Side-chain swaps in a minibinder against a NUDIX hydrolase

The target was a NUDIX hydrolase from Nitrobacteraceae.

Target sequence: MARDIIMAAGGIVVQRGETPLFAVVCLRKRGDWVLPKGKLDNGETPRDAAEREVLEETGHAASVHDYLGALAYPLGERTKVVHFWHMEAAPAPSRKLMKDISEVAWLPFDAALARLTRSHEHAFLAQVGPMALAAARAAPVVDGEPVRPIAVGPVSVRRDTGFFAKIRNWLNG

Starting binder sequence: MSKETKEEIIEEIEEVLSELVAKSAGVVIFLANPDNPDNFIEGIVPGDEDDPNSESFDELVKKLQEIIKKLQ

Backbone model:
Amino acid sequence: MARDIIMAAGGIVVQRGETPLFAVVCLRKRGDWVLPKGKLDNGETPRDAAEREVLEETGHAASVHDYLGALAYPLGERTKVVHFWHMEAAPAPSRKLMKDISEVAWLPFDAALARLTRSHEHAFLAQVGPMALAAARAAPVVDGEPVRPIAVGPVSVRRDTGFFAKIRNWLNG
Amino acid sequence: MSKETKEEIIEEIEEVLSELVAKSAGVVIFLANPDNPDNFIEGIVPGDEDDPNSESFDELVKKLQEIIKKLQ
């Protein structure tokens, strides 16, 4: 039974520097702090949607780098899938924020994690953020890529009574 | 005949993630790592029982790993 999928895309958006800064945005409606993302427009690829949504929600143009993965979760009778790319933001904004966004914060990694309202986004950023942080901290390497520590974790199903129980209760609540 | 586009591969990922969500009581976090094709799936609370006529959770994870290799 194929589920109706709500397709969305966004970015793990970083400003380069000695201390790289991650973008988190505050939704005006409820004051939730979230990762920048939104639904695809007609005919749009997920990658193009990520670029557009990040510009709209942070006010900064950003270059799109590696695909980082996706969050998938039930939303009513549908499945929401949000694809995320690593993105590097221009240092200055080039447009005003959308009316739905009350604020953009540019925060060091741990502060960005602490700011996120939604547990599933916190978990995603905790997992993918170190890669984006390492890429944004190093001086650009023109030649081959630096050797990254390989994440040696197996693909696994985890039963986590703490963090993921909170996610489950939040989704069901 | 032609190679899948990146967009087609992303659609395959979406289909597998949707199926994983249908088998789960919770959030599915899928991580792609271009430097390491063995990606992590976290934050999943499996449902109580599997349909014997559908792919198992482990089979879906394996399928997802194979699809991800196409993005390399």

All structures here were modeled, and every effect on binding is a computed estimate that has not been tested by experiment.

Round 1 made the swaps S18D/A32S in the starting binder, the initial template. Binder Ser18, in the first helix, touched target Ile5, while loop residue Ala32 lay against target Tyr67 and formed a backbone hydrogen bond with Leu68. Predicted affinity was lower, and the swaps were dropped. The variant could not be placed reliably. Added polarity beside hydrophobic target residues may have hurt, though neither swap was tested alone.

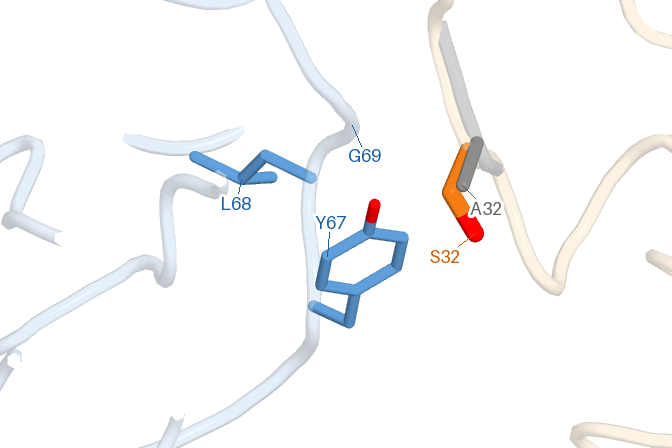
A32S overlaid on the template's pose near target Tyr67, Leu68 and Gly69, with the old side chain gray, the new one orange and target residues blue. Throughout, dashed lines are the polar contacts of just the one model drawn; a bond that most other predictions lack is treated as absent in the text.

Round 2 tried V21G in the first helix, where the valine nestled among target Ala72, Tyr73, Pro74 and Thr79. The swap was predicted to be harmful and was not kept. No dependable binding mode emerged. Glycine probably left that patch unfilled, and it also tends to loosen helices.

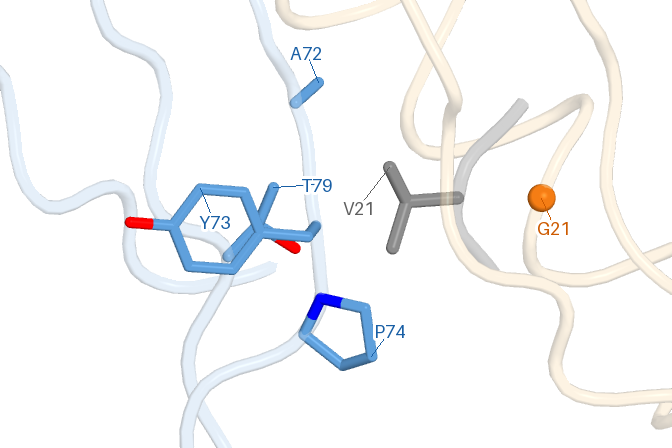
V21G overlaid on the template's pose, with target Ala72, Tyr73, Pro74 and Thr79.

In round 3, I10R replaced a first-helix isoleucine that rested on target His83 and Trp85. This was expected to reduce affinity, so Ile10 stayed. The variant's position was uncertain, but a long, charged side chain plausibly suited this aromatic surface less than a compact, nonpolar one.

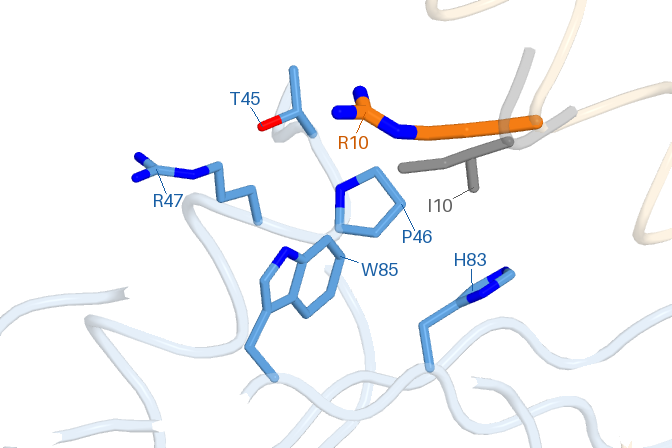
I10R beside target Arg47, His83 and Trp85.

Round 4 combined F30I/A32P. Binder Phe30, in the first strand, and Ala32, just beyond it, made backbone hydrogen bonds to target Ala70 and Leu68, respectively. The result was a poorer predicted binder and was set aside. It had no convincing placement. Proline lacks an amide hydrogen and may have disrupted the strand pairing, although F30I could also have contributed.

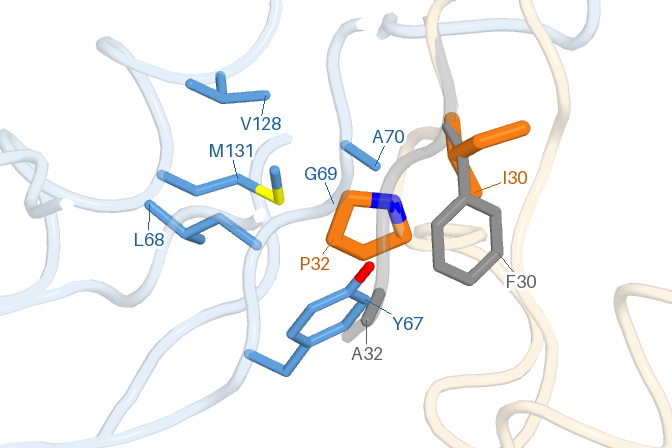
F30I/A32P alongside target Tyr67, Leu68, Gly69 and Ala70.

Round 5 introduced L17Y/V27N. Leu17, in the binder's first helix, touched target Ala72, and Val27, in its first strand, touched target His120. The pair was predicted to diminish binding, leaving the template unchanged. The modeled complex was too uncertain to show new contacts. Either tyrosine's bulk or asparagine's polarity might have spoiled the packing.

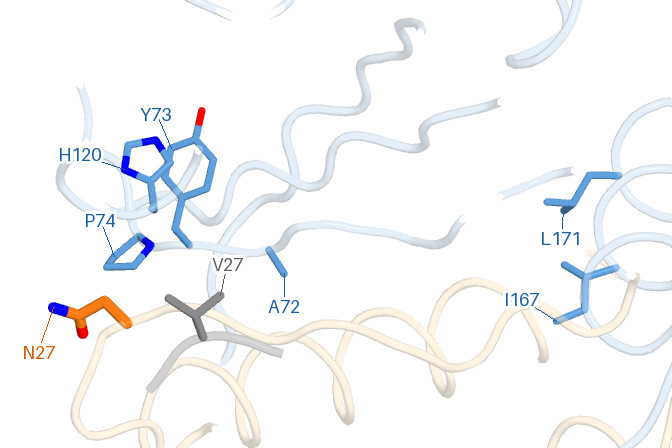
V27N near target Tyr73, Pro74 and His120.

Round 6 altered both binder strands with L31R/E42V. Leu31 had leaned on target Phe124 and Gln127, and Glu42 had hydrogen-bonded to that same glutamine. Predicted affinity was higher, and this variant became the template. Arg31 now hydrogen-bonded to target Gln127 and touched Val128, while Val42 had no lasting contact. The binder shifted, bringing its Ala32 and Pro34 against target Met131 and its Phe40 against Tyr67, as its Leu17 left Ala72 and its Ala32 left Tyr67. Arginine may suit this helix face by offering both a polar tip and a stem for packing, but the gain belonged to the pair.

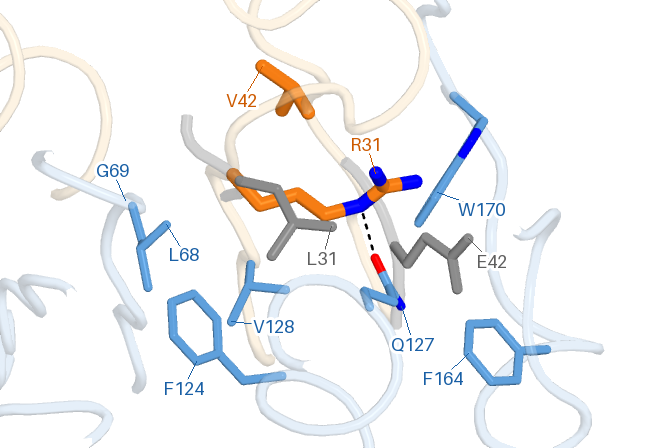
L31R/E42V with target Phe124, Gln127 and Val128.

Round 7 tested S18A at the serine beside target Ile5. Predicted affinity was about the same, and the template kept Ser18. In a shifted pose, alanine touched target Ile5 and Thr79, suggesting that the hydroxyl was dispensable.

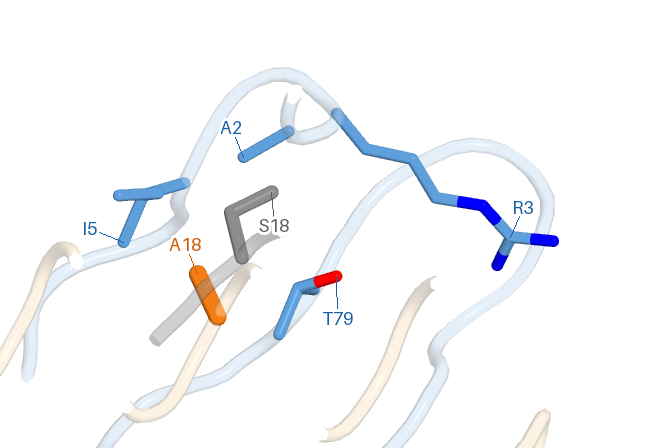
S18A near target Arg3, Ile5 and Thr79.

Round 8 brought I10T/F40I. Binder Ile10 sat on target His83 and Trp85, and loop residue Phe40 on target Tyr67. The swaps were predicted to be harmless, but were not adopted. Thr10 retained both aromatic partners, whereas Ile40 made no consistent contact. As the binder moved, its Ile13 reached target Tyr67 and His83 and its Leu17 regained Ala72, perhaps offsetting lost packing with target Met131 and the lost hydrogen bond to Gln127. Threonine, branched like isoleucine, apparently fitted where arginine had not.

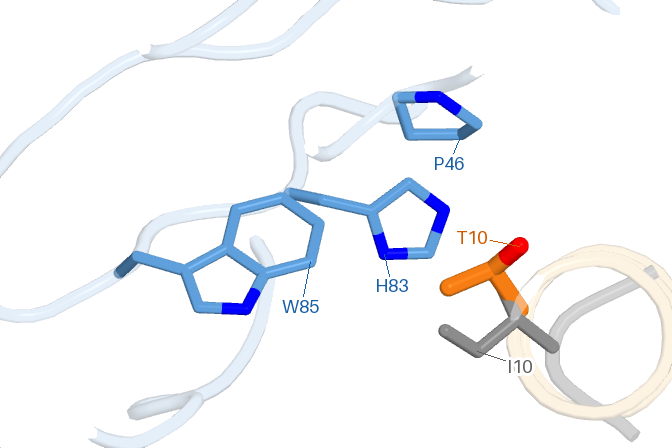
I10T with target Pro46, His83 and Trp85.

In round 9, K6L/D51L changed a first-helix lysine and a loop aspartate, neither in regular contact with the target. Together the swaps were expected to enhance affinity, and both entered the template. The pose shifted, yet Leu6 still had no stable partner and Leu51 only grazed target Arg168. These contacts did not explain the gain.

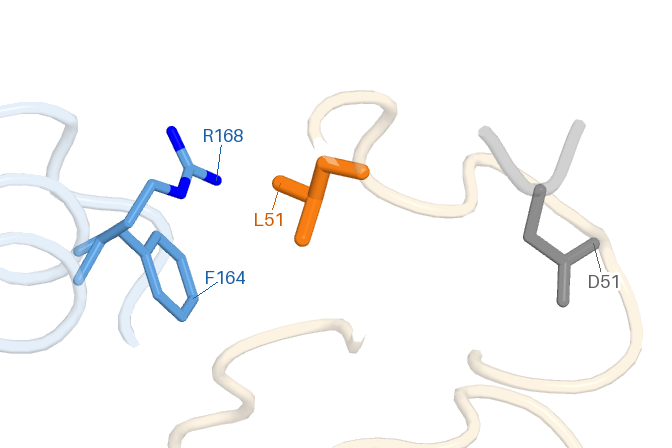
D51L near target Phe164 and Arg168, with the old binder overlaid on the new pose.

Round 10 applied R31L, restoring leucine where arginine hydrogen-bonded to target Gln127 and touched Val128. The variant was a comparable predicted binder, and Arg31 remained. Leu31 lay against target Phe124 and Gln127. With the pose adjusted, binder Ala32 traded target Met131 for Tyr67 and Leu68, binder Phe30 met Gly69, and binder Phe40 left Tyr67. Arginine's hydrogen bond thus seemed unnecessary here, which cautions against crediting it for round 6.

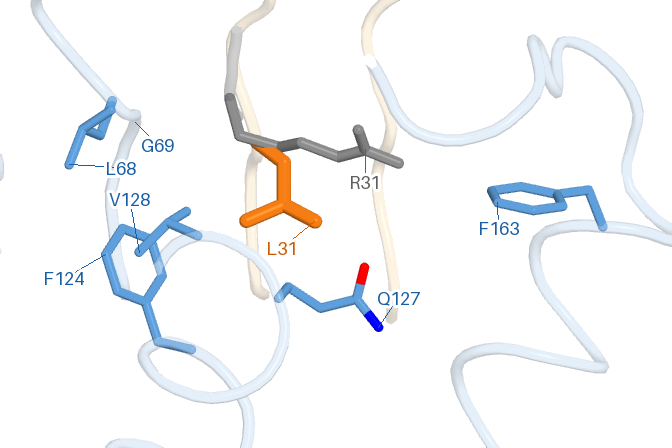
R31L beside target Phe124, Gln127 and Val128.

Round 11 paired A22W/G43V. Ala22, in the binder's first helix, brushed target Arg3, while Gly43, in its second strand, had no persistent target contact. Predicted affinity was far lower, and both swaps were discarded. No trustworthy pose was found. Both put larger side chains in place of very small ones, so crowding at the interface or within the binder's fold was a possible cause.

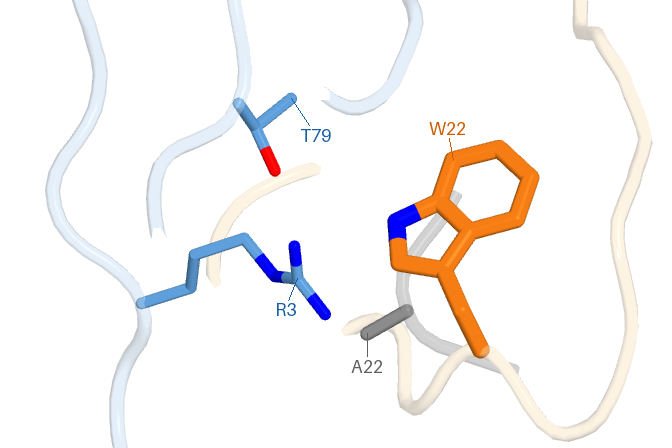
A22W overlaid on the template's pose near target Arg3 and Thr79.

Round 12 made the swap F57Y at a second-helix phenylalanine with no settled target partner. It was predicted to boost binding and was carried forward. Tyr57 made only glancing contact with target Phe164, too little to account clearly for the benefit of an added hydroxyl.

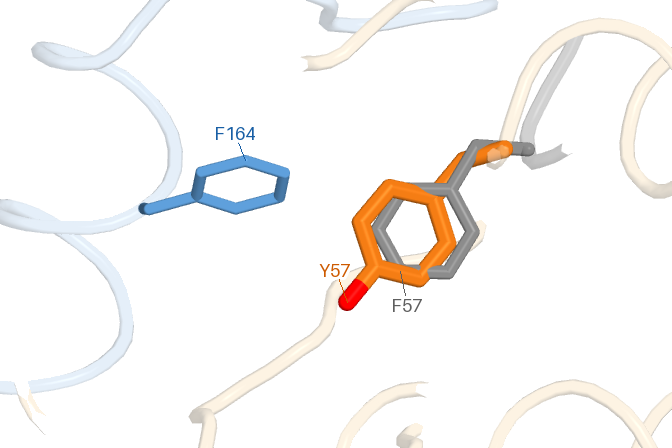
F57Y next to target Phe164.

In round 13, I68V shortened a second-helix side chain that touched target Val155. The variant was a better predicted binder and became the template. Val68 itself had no sustained contact, but the binder repositioned. Its Glu14 gained a hydrogen bond to target His83, and its Ile29 met Ala123 and Phe124. Meanwhile, its Arg31 lost target Phe124 and the hydrogen bond to Gln127, and its Ala32 left Met131. The benefit may therefore have come indirectly, through a different seating of the binder.

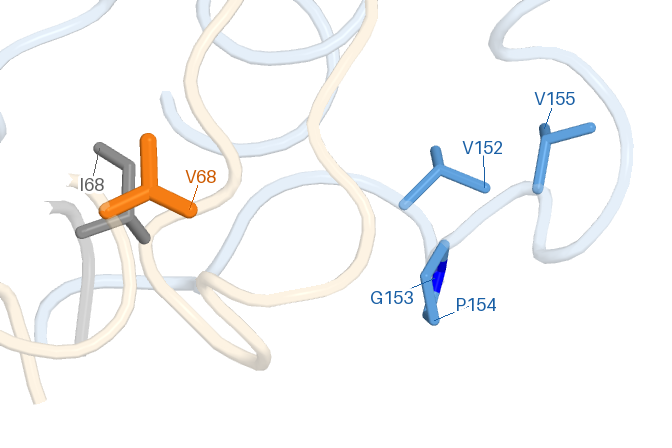
I68V near target Pro154 and Val155.

Round 14 tried V21G on the updated template, where Val21 still contacted target Ala72, Tyr73, Pro74 and Thr79. The swap was expected to reduce affinity sharply and was rejected. As in round 2, the binder could not be positioned with confidence, suggesting that the intervening swaps had not relieved the need for this side chain.

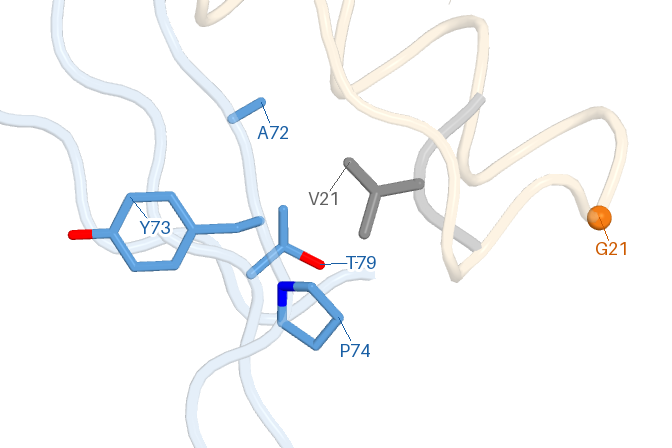
V21G superimposed on the updated template's pose among target Ala72, Tyr73, Pro74 and Thr79.

Round 15 placed N39E in a binder loop, where asparagine touched target Pro154. Predicted affinity hardly changed, and Asn39 was retained. Glu39 formed a salt bridge with target Arg158. In the shifted pose, binder Asp38 and Arg31 hydrogen-bonded to target Ser156 and Gln127, respectively, and binder Pro34 reached Met131. However, binder Glu14 lost its hydrogen bond to target His83, and binder Ile29 left Ala123 and Gln127. The gains and losses may have canceled.

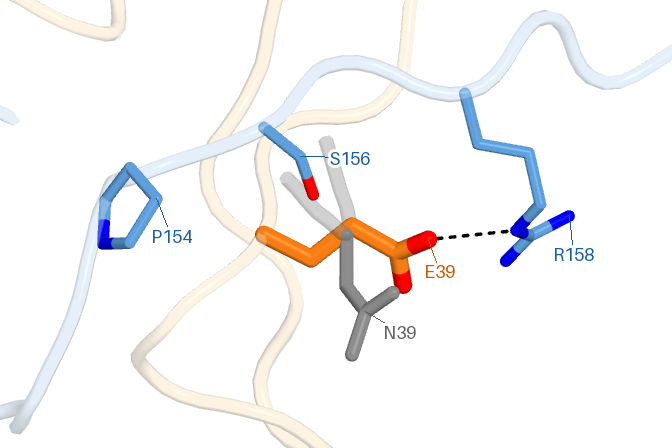
N39E with target Pro154, Ser156 and Arg158.

The best design was the template from round 13, carrying K6L/L31R/E42V/D51L/F57Y/I68V. Its predicted affinity was far higher than the starting binder's, and its interface was modeled with confidence.

Final binder sequence: MSKETLEEIIEEIEEVLSELVAKSAGVVIFRANPDNPDNFIVGIVPGDEDLPNSESYDELVKKLQEIVKKLQ

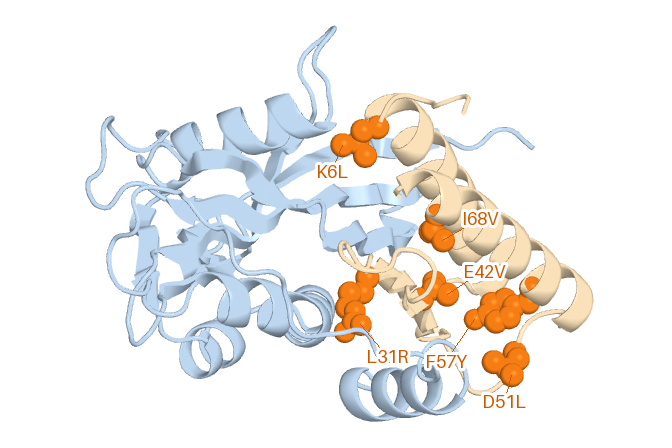
The whole final complex, with the target pale blue, the binder pale orange and side chains that differ from the start as orange spheres.

Overall, the predictions favored a binder that paired a strand with the target and laid a helix alongside it. The backbones of binder Val28, Phe30 and Ala32 bonded to target Ala72, Ala70 and Leu68, while the binder's nonpolar Val27 covered His120 and its Ile29 met Ala123, Phe124, Phe163 and Ile167. On the binder's helix, the clearest preferences were for a hydrophobic side chain such as valine at 21 and a compact, branched one at 10, with Glu14 supplying a hydrogen bond to target His83. Binder position 18 accepted serine or alanine, and 31 accepted arginine or leucine. Binder Ile41, Ile44, Val45 and Tyr57 added nonpolar contact with the target helix bearing Phe163, Phe164, Ile167 and Leu171.

The predictions argued against glycine at 21 and arginine at 10 and, as pairs only, against S18D/A32S, F30I/A32P, L17Y/V27N and especially A22W/G43V. They favored preserving the central packing and backbone pairing while varying the edges of the interface, where an extra salt bridge did not guarantee a gain.